This site on a TlpA family protein disulfide reductase poses a mixed chemical problem. Its helices and loops are rich in prolines, which offer nonpolar rings but no backbone NH for hydrogen bonding. Among them lie charged and polar side chains that are costly to cover without a partner.

Target sequence: MSRIRVAALLLFGFFVLTGCSKEEADTSTLKAPAFSLLTADGGRTISLSDYKGKVLILNFWATWCPPCKKEIPHFNELYEQYKGEGLEVLGVSVDQGGPSIVETYMKSTPPSLIPQYPVVMADREVAASYGPIGSIPVTFVIDRKGNVQKRLLGYQDKETSEAIIQKLL

Starting nanobody (VHH): QVQLVESGGGLVQAGGSLRLSCAASGFLLRGYNVYWYRQAPGKEREWVAAILTNNDATEYADSVKGRFTISRDNAKNTVYLQMNSLKPEDTAVYYCYVVDWRDYWGQGTQVTVSA

Predicted complex (target, then binder):
Amino acid sequence: MSRIRVAALLLFGFFVLTGCSKEEADTSTLKAPAFSLLTADGGRTISLSDYKGKVLILNFWATWCPPCKKEIPHFNELYEQYKGEGLEVLGVSVDQGGPSIVETYMKSTPPSLIPQYPVVMADREVAASYGPIGSIPVTFVIDRKGNVQKRLLGYQDKETSEAIIQKLL
Amino acid sequence: QVQLVESGGGLVQAGGSLRLSCAASGFLLRGYNVYWYRQAPGKEREWVAAILTNNDATEYADSVKGRFTISRDNAKNTVYLQMNSLKPEDTAVYYCYVVDWRDYWGQGTQVTVSA
């Protein structure tokens, strides 16, 4: 029976490796706060629950914020590249002048510098529930189960954001 | 210190051509999306053209599409705006723009198109 024990140990070793691959250390159980916010064009309401089963980049920004605007082309590229794999991007504008400020920005700005993904207007309660939001940009990466996996303060380059979403897709 | 310097403006007759240059110092333009804007007297600044880091893809405002061409020369750290078939309504100060941790604008170069 001694030579068959080597084969059993190999199967045990393979099972241990398989068991180790099941532990996803990046999983968080911190639920993203719910929201229901009006799109900047006023055409509809978007809720967090609309993104169940999707990886969501939730980006707090404003039209007057240069580092926020620097991120927009990166999120446009990531959205275009990964939307077929279940990535969604939602911009949450904190512009105090209301949705007309965002609409004016969209009409007067090159396509690469405007979100090619939905934009909703922040309200005070939602912004407080995600924070506080002390400065912008702030980006939350929310997994398919609605749990916050990352809170990113300030500007992030495309490669940093890409690495995070690839672990969750 | 980041600086953008436009040049190549001037007076030209309708139907003529000019080439504008945007030279940068303090950073490499190849790492940035670069935009041209213009502002006519009494009007708001409006975008004209862009060249993107993503494979040097280009964008144009409808009013200039087919007449203007944006290009990048990384060896000279310079972006160009070739303006052909110029019209009096193209008369404006032309600005180069880059967004980073702040908005960077050049000083502008005047283009005047006479009828």
């Amino acid at each position: 029976m001694s030579r068959i024990r080597v084969a059993a140990l190999l199967l045990f070793g393979f099972f241990v490796l398989t068991g180790c691959s099941k532990e996803e250390a990046d999983t968080s159980t911190l639920k993203a706060p719910a929201f229901s916010l009006l799109t900047a064009d006023g055409g509809r309401t978007i809720s967090l629950s609309d993104y169940k089963g999707k990886v969501l980049i939730l980006n707090f920004w404003a039209t007057w914020c240069p580092p926020c605007k620097k991120e927009i082309p990166h999120f446009n590229e990531l959205y275009e590249q990964y939307k077929g794999e279940g990535l969604e991007v939602l911009g949450v504008s904190v512009d105090q002048g209301g949705p007309s400020i965002v609409e004016t920005y969209m009409k007067s700005t090159p396509p690469s510098l405007i979100p090619q993904y939905p934009v909703v207007m922040a309200d005070r309660e939602v912004a407080a529930s995600y924070g506080p939001i002390g400065s912008i940009p702030v980006t939350f990466v929310i997994d398919r189960k609605g749990n916050v996996q990352k809170r990113l303060l300030g500007y992030q380059d495309k490669e940093t954001s890409e690495a995070i979403i690839q672990k969750l897709l | 210190q980041v600086q953008l310097v436009e040049s190549g403006g001037g007076l030209v007759q309708a139907g003529g051509s000019l080439r504008l240059s945007c030279a940068a110092s303090g950073f490499l333009l190849r790492g940035y999306n670069v935009y041209w804007y213009r502002q006519a007297p009494g009007k708001e600044r409006e975008w004209v053209a862009a060249i993107l880091t993503n494979n040097d893809a280009t964008e144009y405002a409808d009013s200039v599409k087919g007449r203007f061409t944006i290009s990048r020369d990384n060896a000279k750290n310079t972006v160009y705006l070739q303006m052909n078939s110029l019209k009096p309504e193209d008369t404006a100060v032309y600005y180069c723009y880059v967004v980073d941790w702040r908005d960077y604008w050049g000083q502008g170069t005047q283009v005047t198109v006479s009828a």

Numbering is sequential along each chain and follows no antibody scheme. All structures and binding outcomes here are predicted, and none is measured. Each step mutates the parent, meaning the best design so far.

## Step 1: N54S, A57T, R102I

Together, N54S and A57T in CDR2 and R102I in CDR3 rank far worse than the starting design. In the parent, N54 rests against target E77, A57 has no steady contact, and R102 grazes target P66. The variant cannot be placed reliably, so no single mutation can be blamed.

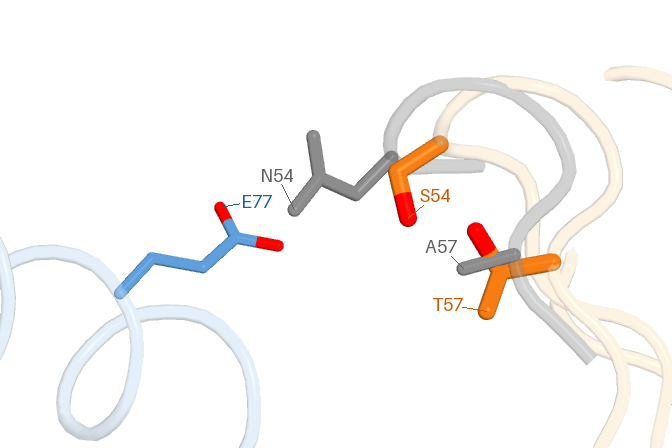
N54S and A57T with target E77, showing old side chains in gray, new ones in orange and target residues in blue. Only one of the repeated predictions is pictured each time, with dashes for its possible hydrogen bonds; the text counts only contacts that most of the models share.

## Step 2: L52F, E59T, D100E

With L52F, E59T and D100E, the modelled interaction gets much weaker. In the parent's CDR2, L52 lies against target S112 and E59 hydrogen-bonds to it, while D100 in CDR3 forms a salt bridge with target K70. Any of these may be disturbed, as no dependable pose emerges.

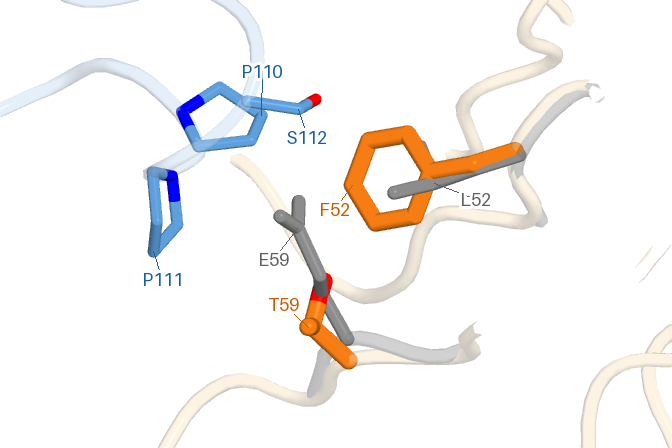
E59T and L52F overlaid on the parent's pose, with target P110, P111 and S112.

## Step 3: N33D, E59F, R102L

The combination of N33D, E59F and R102L ranks far worse. N33 in CDR1 only brushes target P73, and R102 is similarly peripheral. Phenylalanine cannot make E59's hydrogen bonds to target S112, which makes it a suspect, though the variant's placement is uncertain.

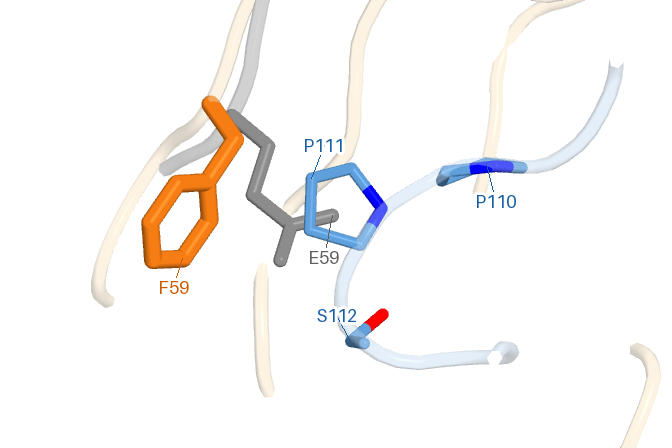
E59F overlaid on the parent's pose, with target P110, P111 and S112.

## Step 4: N33Q

N33Q alone greatly weakens the modelled interaction. Glutamine keeps the amide and adds one methylene, yet the binder loses its defined position. The asparagine's faint contact with target P73 does not explain so large an effect.

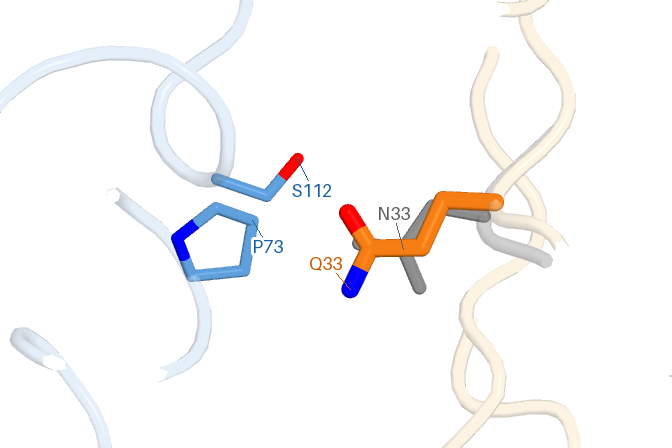
N33Q with target P73 and S112.

## Step 5: L52G

L52G ranks far worse than the parent. Glycine removes the side chain that meets target S112 and probably loosens CDR2. Either effect could account for the lack of a settled pose.

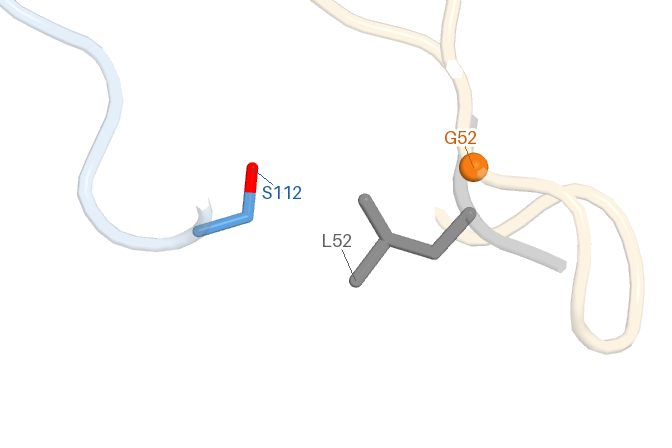
L52G with target S112.

## Step 6: D103T

The modelled interaction becomes far weaker with D103T in CDR3. The aspartate sits against target P66 and forms a salt bridge with target K69. Threonine is neutral, so losing the charge pair plausibly explains why no clear pose remains.

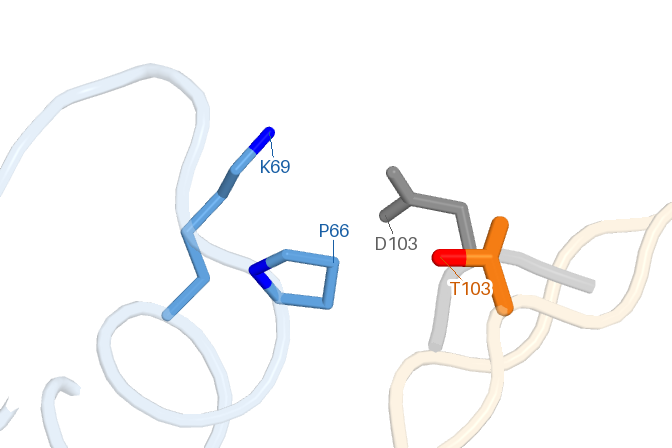
D103T with target P66 and K69.

## Step 7: N33R, Y35Q, Y97E

A variant carrying N33R, Y35Q and Y97E ranks far worse. The parent's Y35, in CDR1, covers target P110 and L113 and hydrogen-bonds to target S112, while Y97 in CDR3 skims target K69 and L113. Two rings go and two charges arrive, and without a reliable complex their effects cannot be separated.

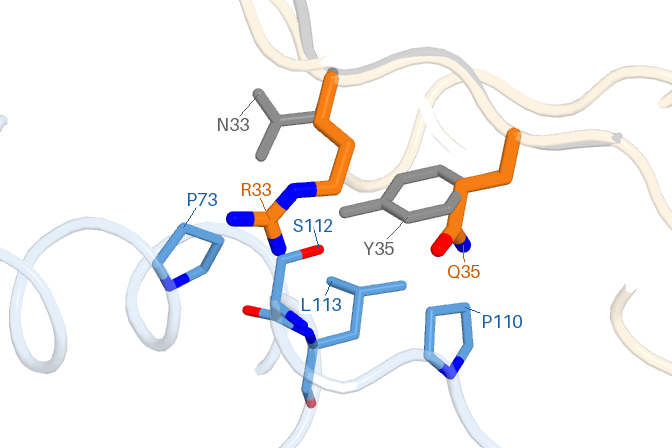
Y35Q and N33R overlaid on the parent's pose, with target P73, P110, S112 and L113.

## Step 8: D103H

D103H leaves the modelled interaction much weaker. Histidine is bulkier than threonine, but both leave the pose unresolved and neither offers target K69 a negative charge, which again points to the salt bridge.

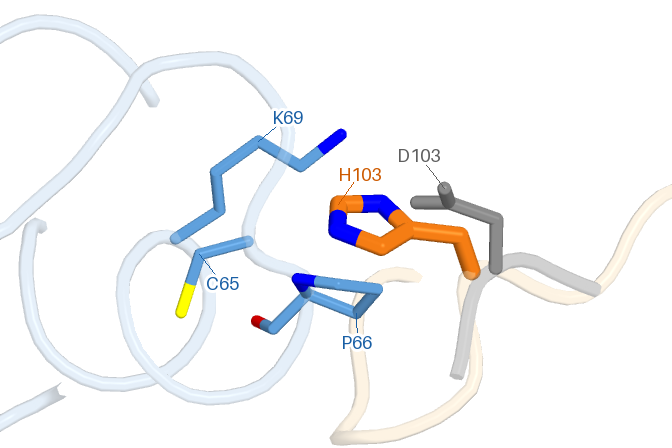
D103H overlaid on the parent's pose, with target C65, P66 and K69.

## Step 9: D100N

With D100N, the design ranks far worse. Asparagine nearly matches aspartate in shape but cannot form the salt bridge with target K70. The loss of a credible pose suggests that the charge itself matters.

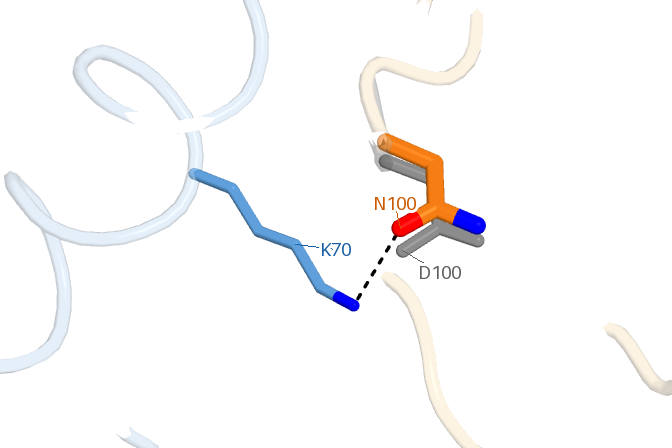
D100N with target K70.

## Step 10: W101Q

W101Q in CDR3 ranks better and becomes the parent. Tryptophan makes only glancing contact with target P66 and P67; glutamine does the same and also grazes target Y155. A polar side chain may suit this edge better than a large, poorly buried ring, but the contacts show no clear cause.

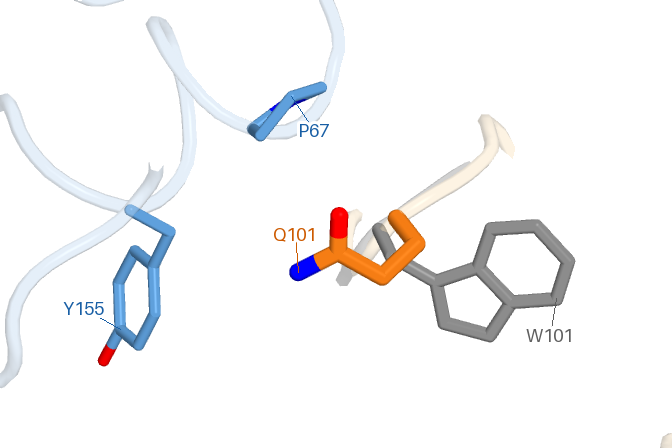
W101Q with target P67 and Y155.

## Step 11: D103P

D103P makes the modelled interaction far weaker than that of the new parent. Proline may distort CDR3, but the simpler reading of the uncertain pose is that, like threonine and histidine, it deprives target K69 of its acidic partner.

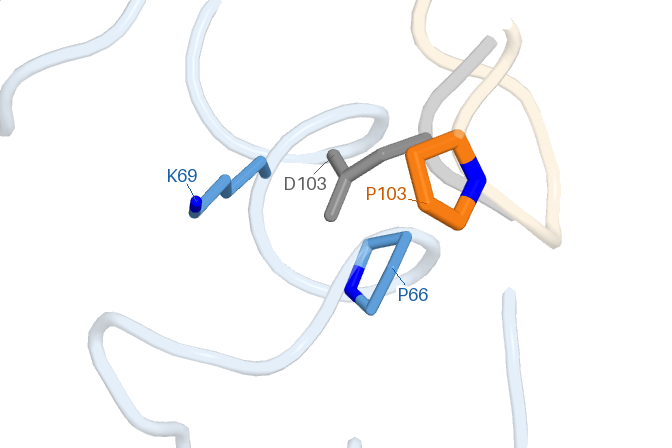
D103P with target P66 and K69.

## Step 12: E59T

On its own, E59T ranks far worse. Glutamate lies against target P111 and S112 and hydrogen-bonds to both the backbone and side chain of that serine. Threonine yields no trustworthy pose, probably because, like phenylalanine, it cannot reproduce this arrangement.

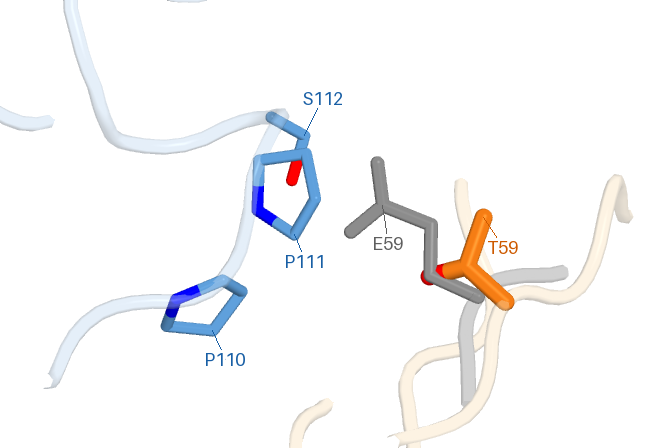
E59T with target P110, P111 and S112.

## Step 13: Y35N

Y35N sharply weakens the modelled interaction. Asparagine can hydrogen-bond, but presumably cannot span target P110 and L113 while reaching target S112 as tyrosine does. The binder's placement becomes unclear.

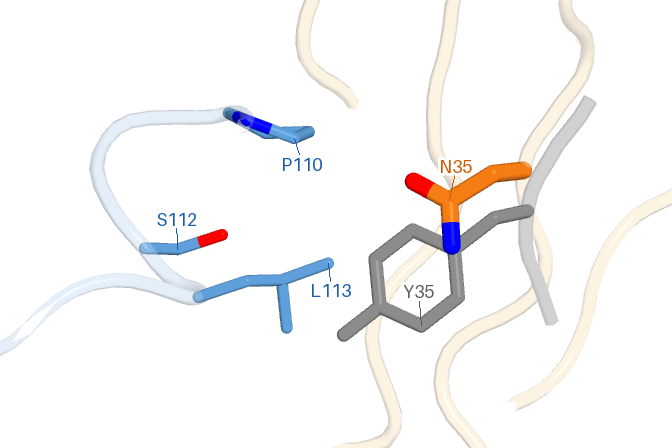
Y35N with target P110, S112 and L113.

## Step 14: Y35K, D100E, D103E

Combining Y35K, D100E and D103E gives a design that ranks far worse. Both acids keep their charge but lengthen, and the ring against target P110 and L113 disappears. Losing the tyrosine could suffice to unsettle the pose, so whether glutamate can serve the target's lysines remains open.

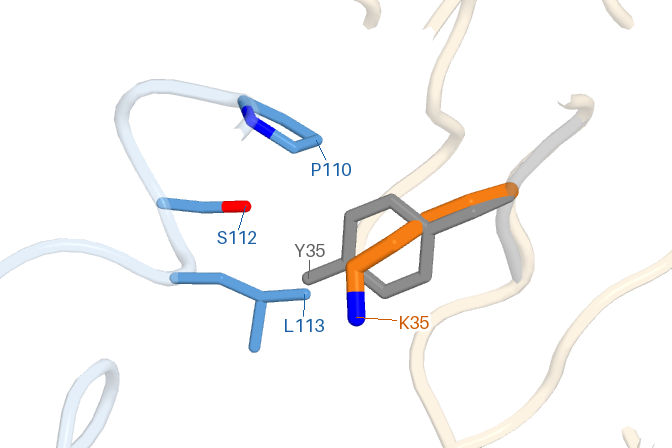
Y35K overlaid on the parent's pose, with target P110, S112 and L113.

## Step 15: N54S

With N54S alone, the modelled interaction gets stronger, and the mutation is kept alongside W101Q. In this parent the asparagine only brushes target E77, as does the smaller serine, so the contacts do not explain the gain. Its poor showing in step 1 may reflect the accompanying mutations or the different parent.

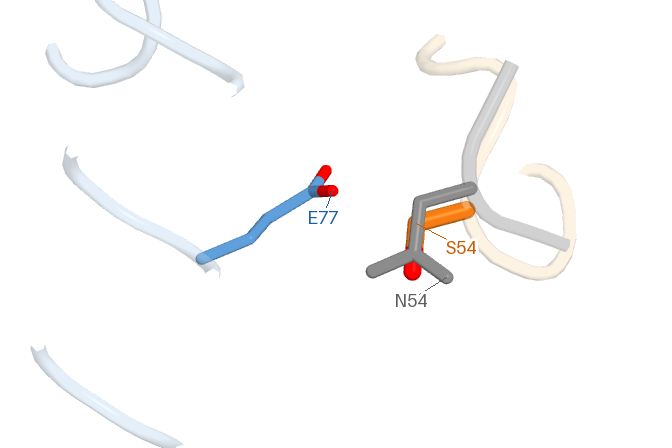
N54S with target E77.

## Step 16: G31D, A57G, R102H

The set of G31D, A57G and R102H ranks better, and all three are carried forward. Binder positions 31 in CDR1 and 57 in CDR2 have no consistent target contact before or after, and H102 grazes target P66 as arginine does. A more negative binder may suit the site's lysines, but no individual mutation can take the credit.

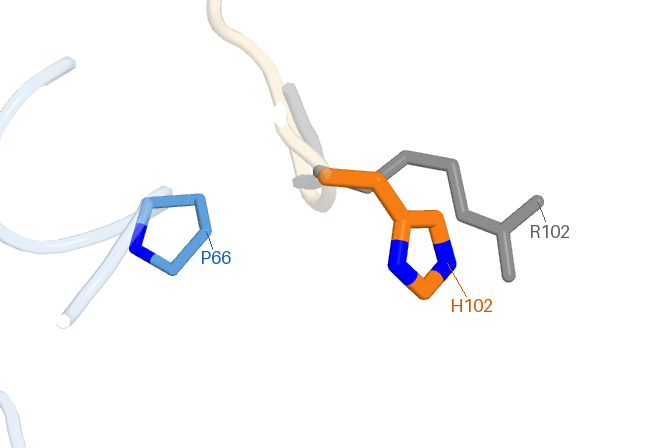
R102H with target P66.

## Step 17: N33L

N33L ranks worse and is not kept. Asparagine lightly touches target P73 and S112, whereas leucine settles against P73 and binder L52 loses its contact with target S112. The new nonpolar contact seems to come at a neighbour's expense.

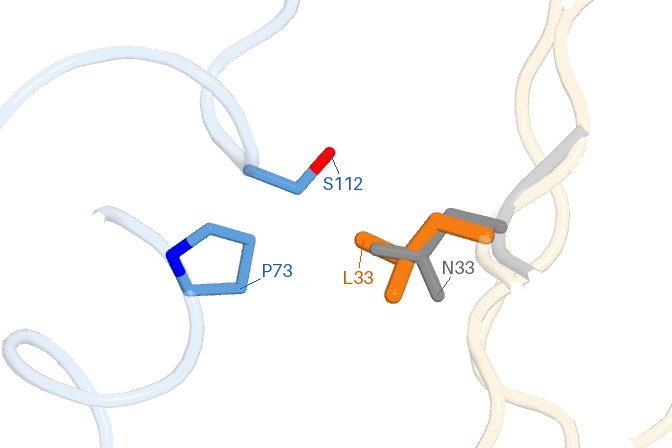
N33L with target P73 and S112.

## The resulting design

The best design carries G31D, N54S, A57G, W101Q and R102H. It ranks far better than the start, and its interface is predicted with confidence.

Final sequence: QVQLVESGGGLVQAGGSLRLSCAASGFLLRDYNVYWYRQAPGKEREWVAAILTSNDGTEYADSVKGRFTISRDNAKNTVYLQMNSLKPEDTAVYYCYVVDQHDYWGQGTQVTVSA

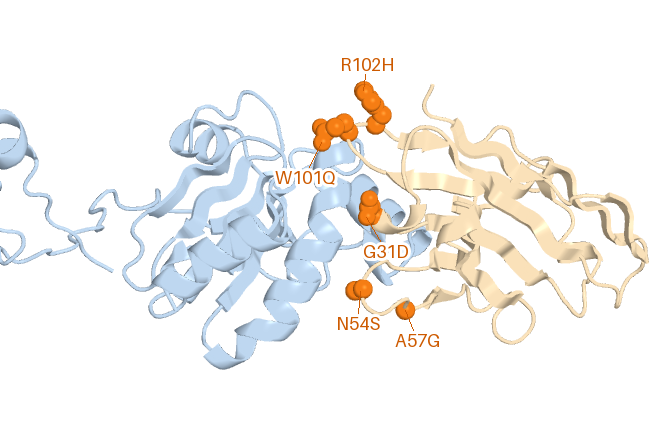
The final complex, with the target in pale blue, the binder in pale orange and side chains that differ from the start as orange spheres.

The predictions favor a binder that holds two patches. At the first, CDR3 aspartates D100 and D103 pair with target K70 and K69 respectively. Nonpolar binder V99 rests against target P66 and K69, and binder Y97 hydrogen-bonds to that lysine.

The second patch, target T109 to L113, calls for aromatic surface over the prolines and hydrogen bonds to S112. Binder Y35 and framework W47 supply the rings, L52 adds aliphatic contact, and Y35 and E59 bond to the serine.

The predictions disfavor neutralizing either aspartate, shortening binder residues 35, 52 or 59, and enlarging N33. They favor changes at the margins: a small polar serine at 54, which hydrogen-bonds to target E77 in the final model, glutamine at 101, and G31D, A57G and R102H as a group.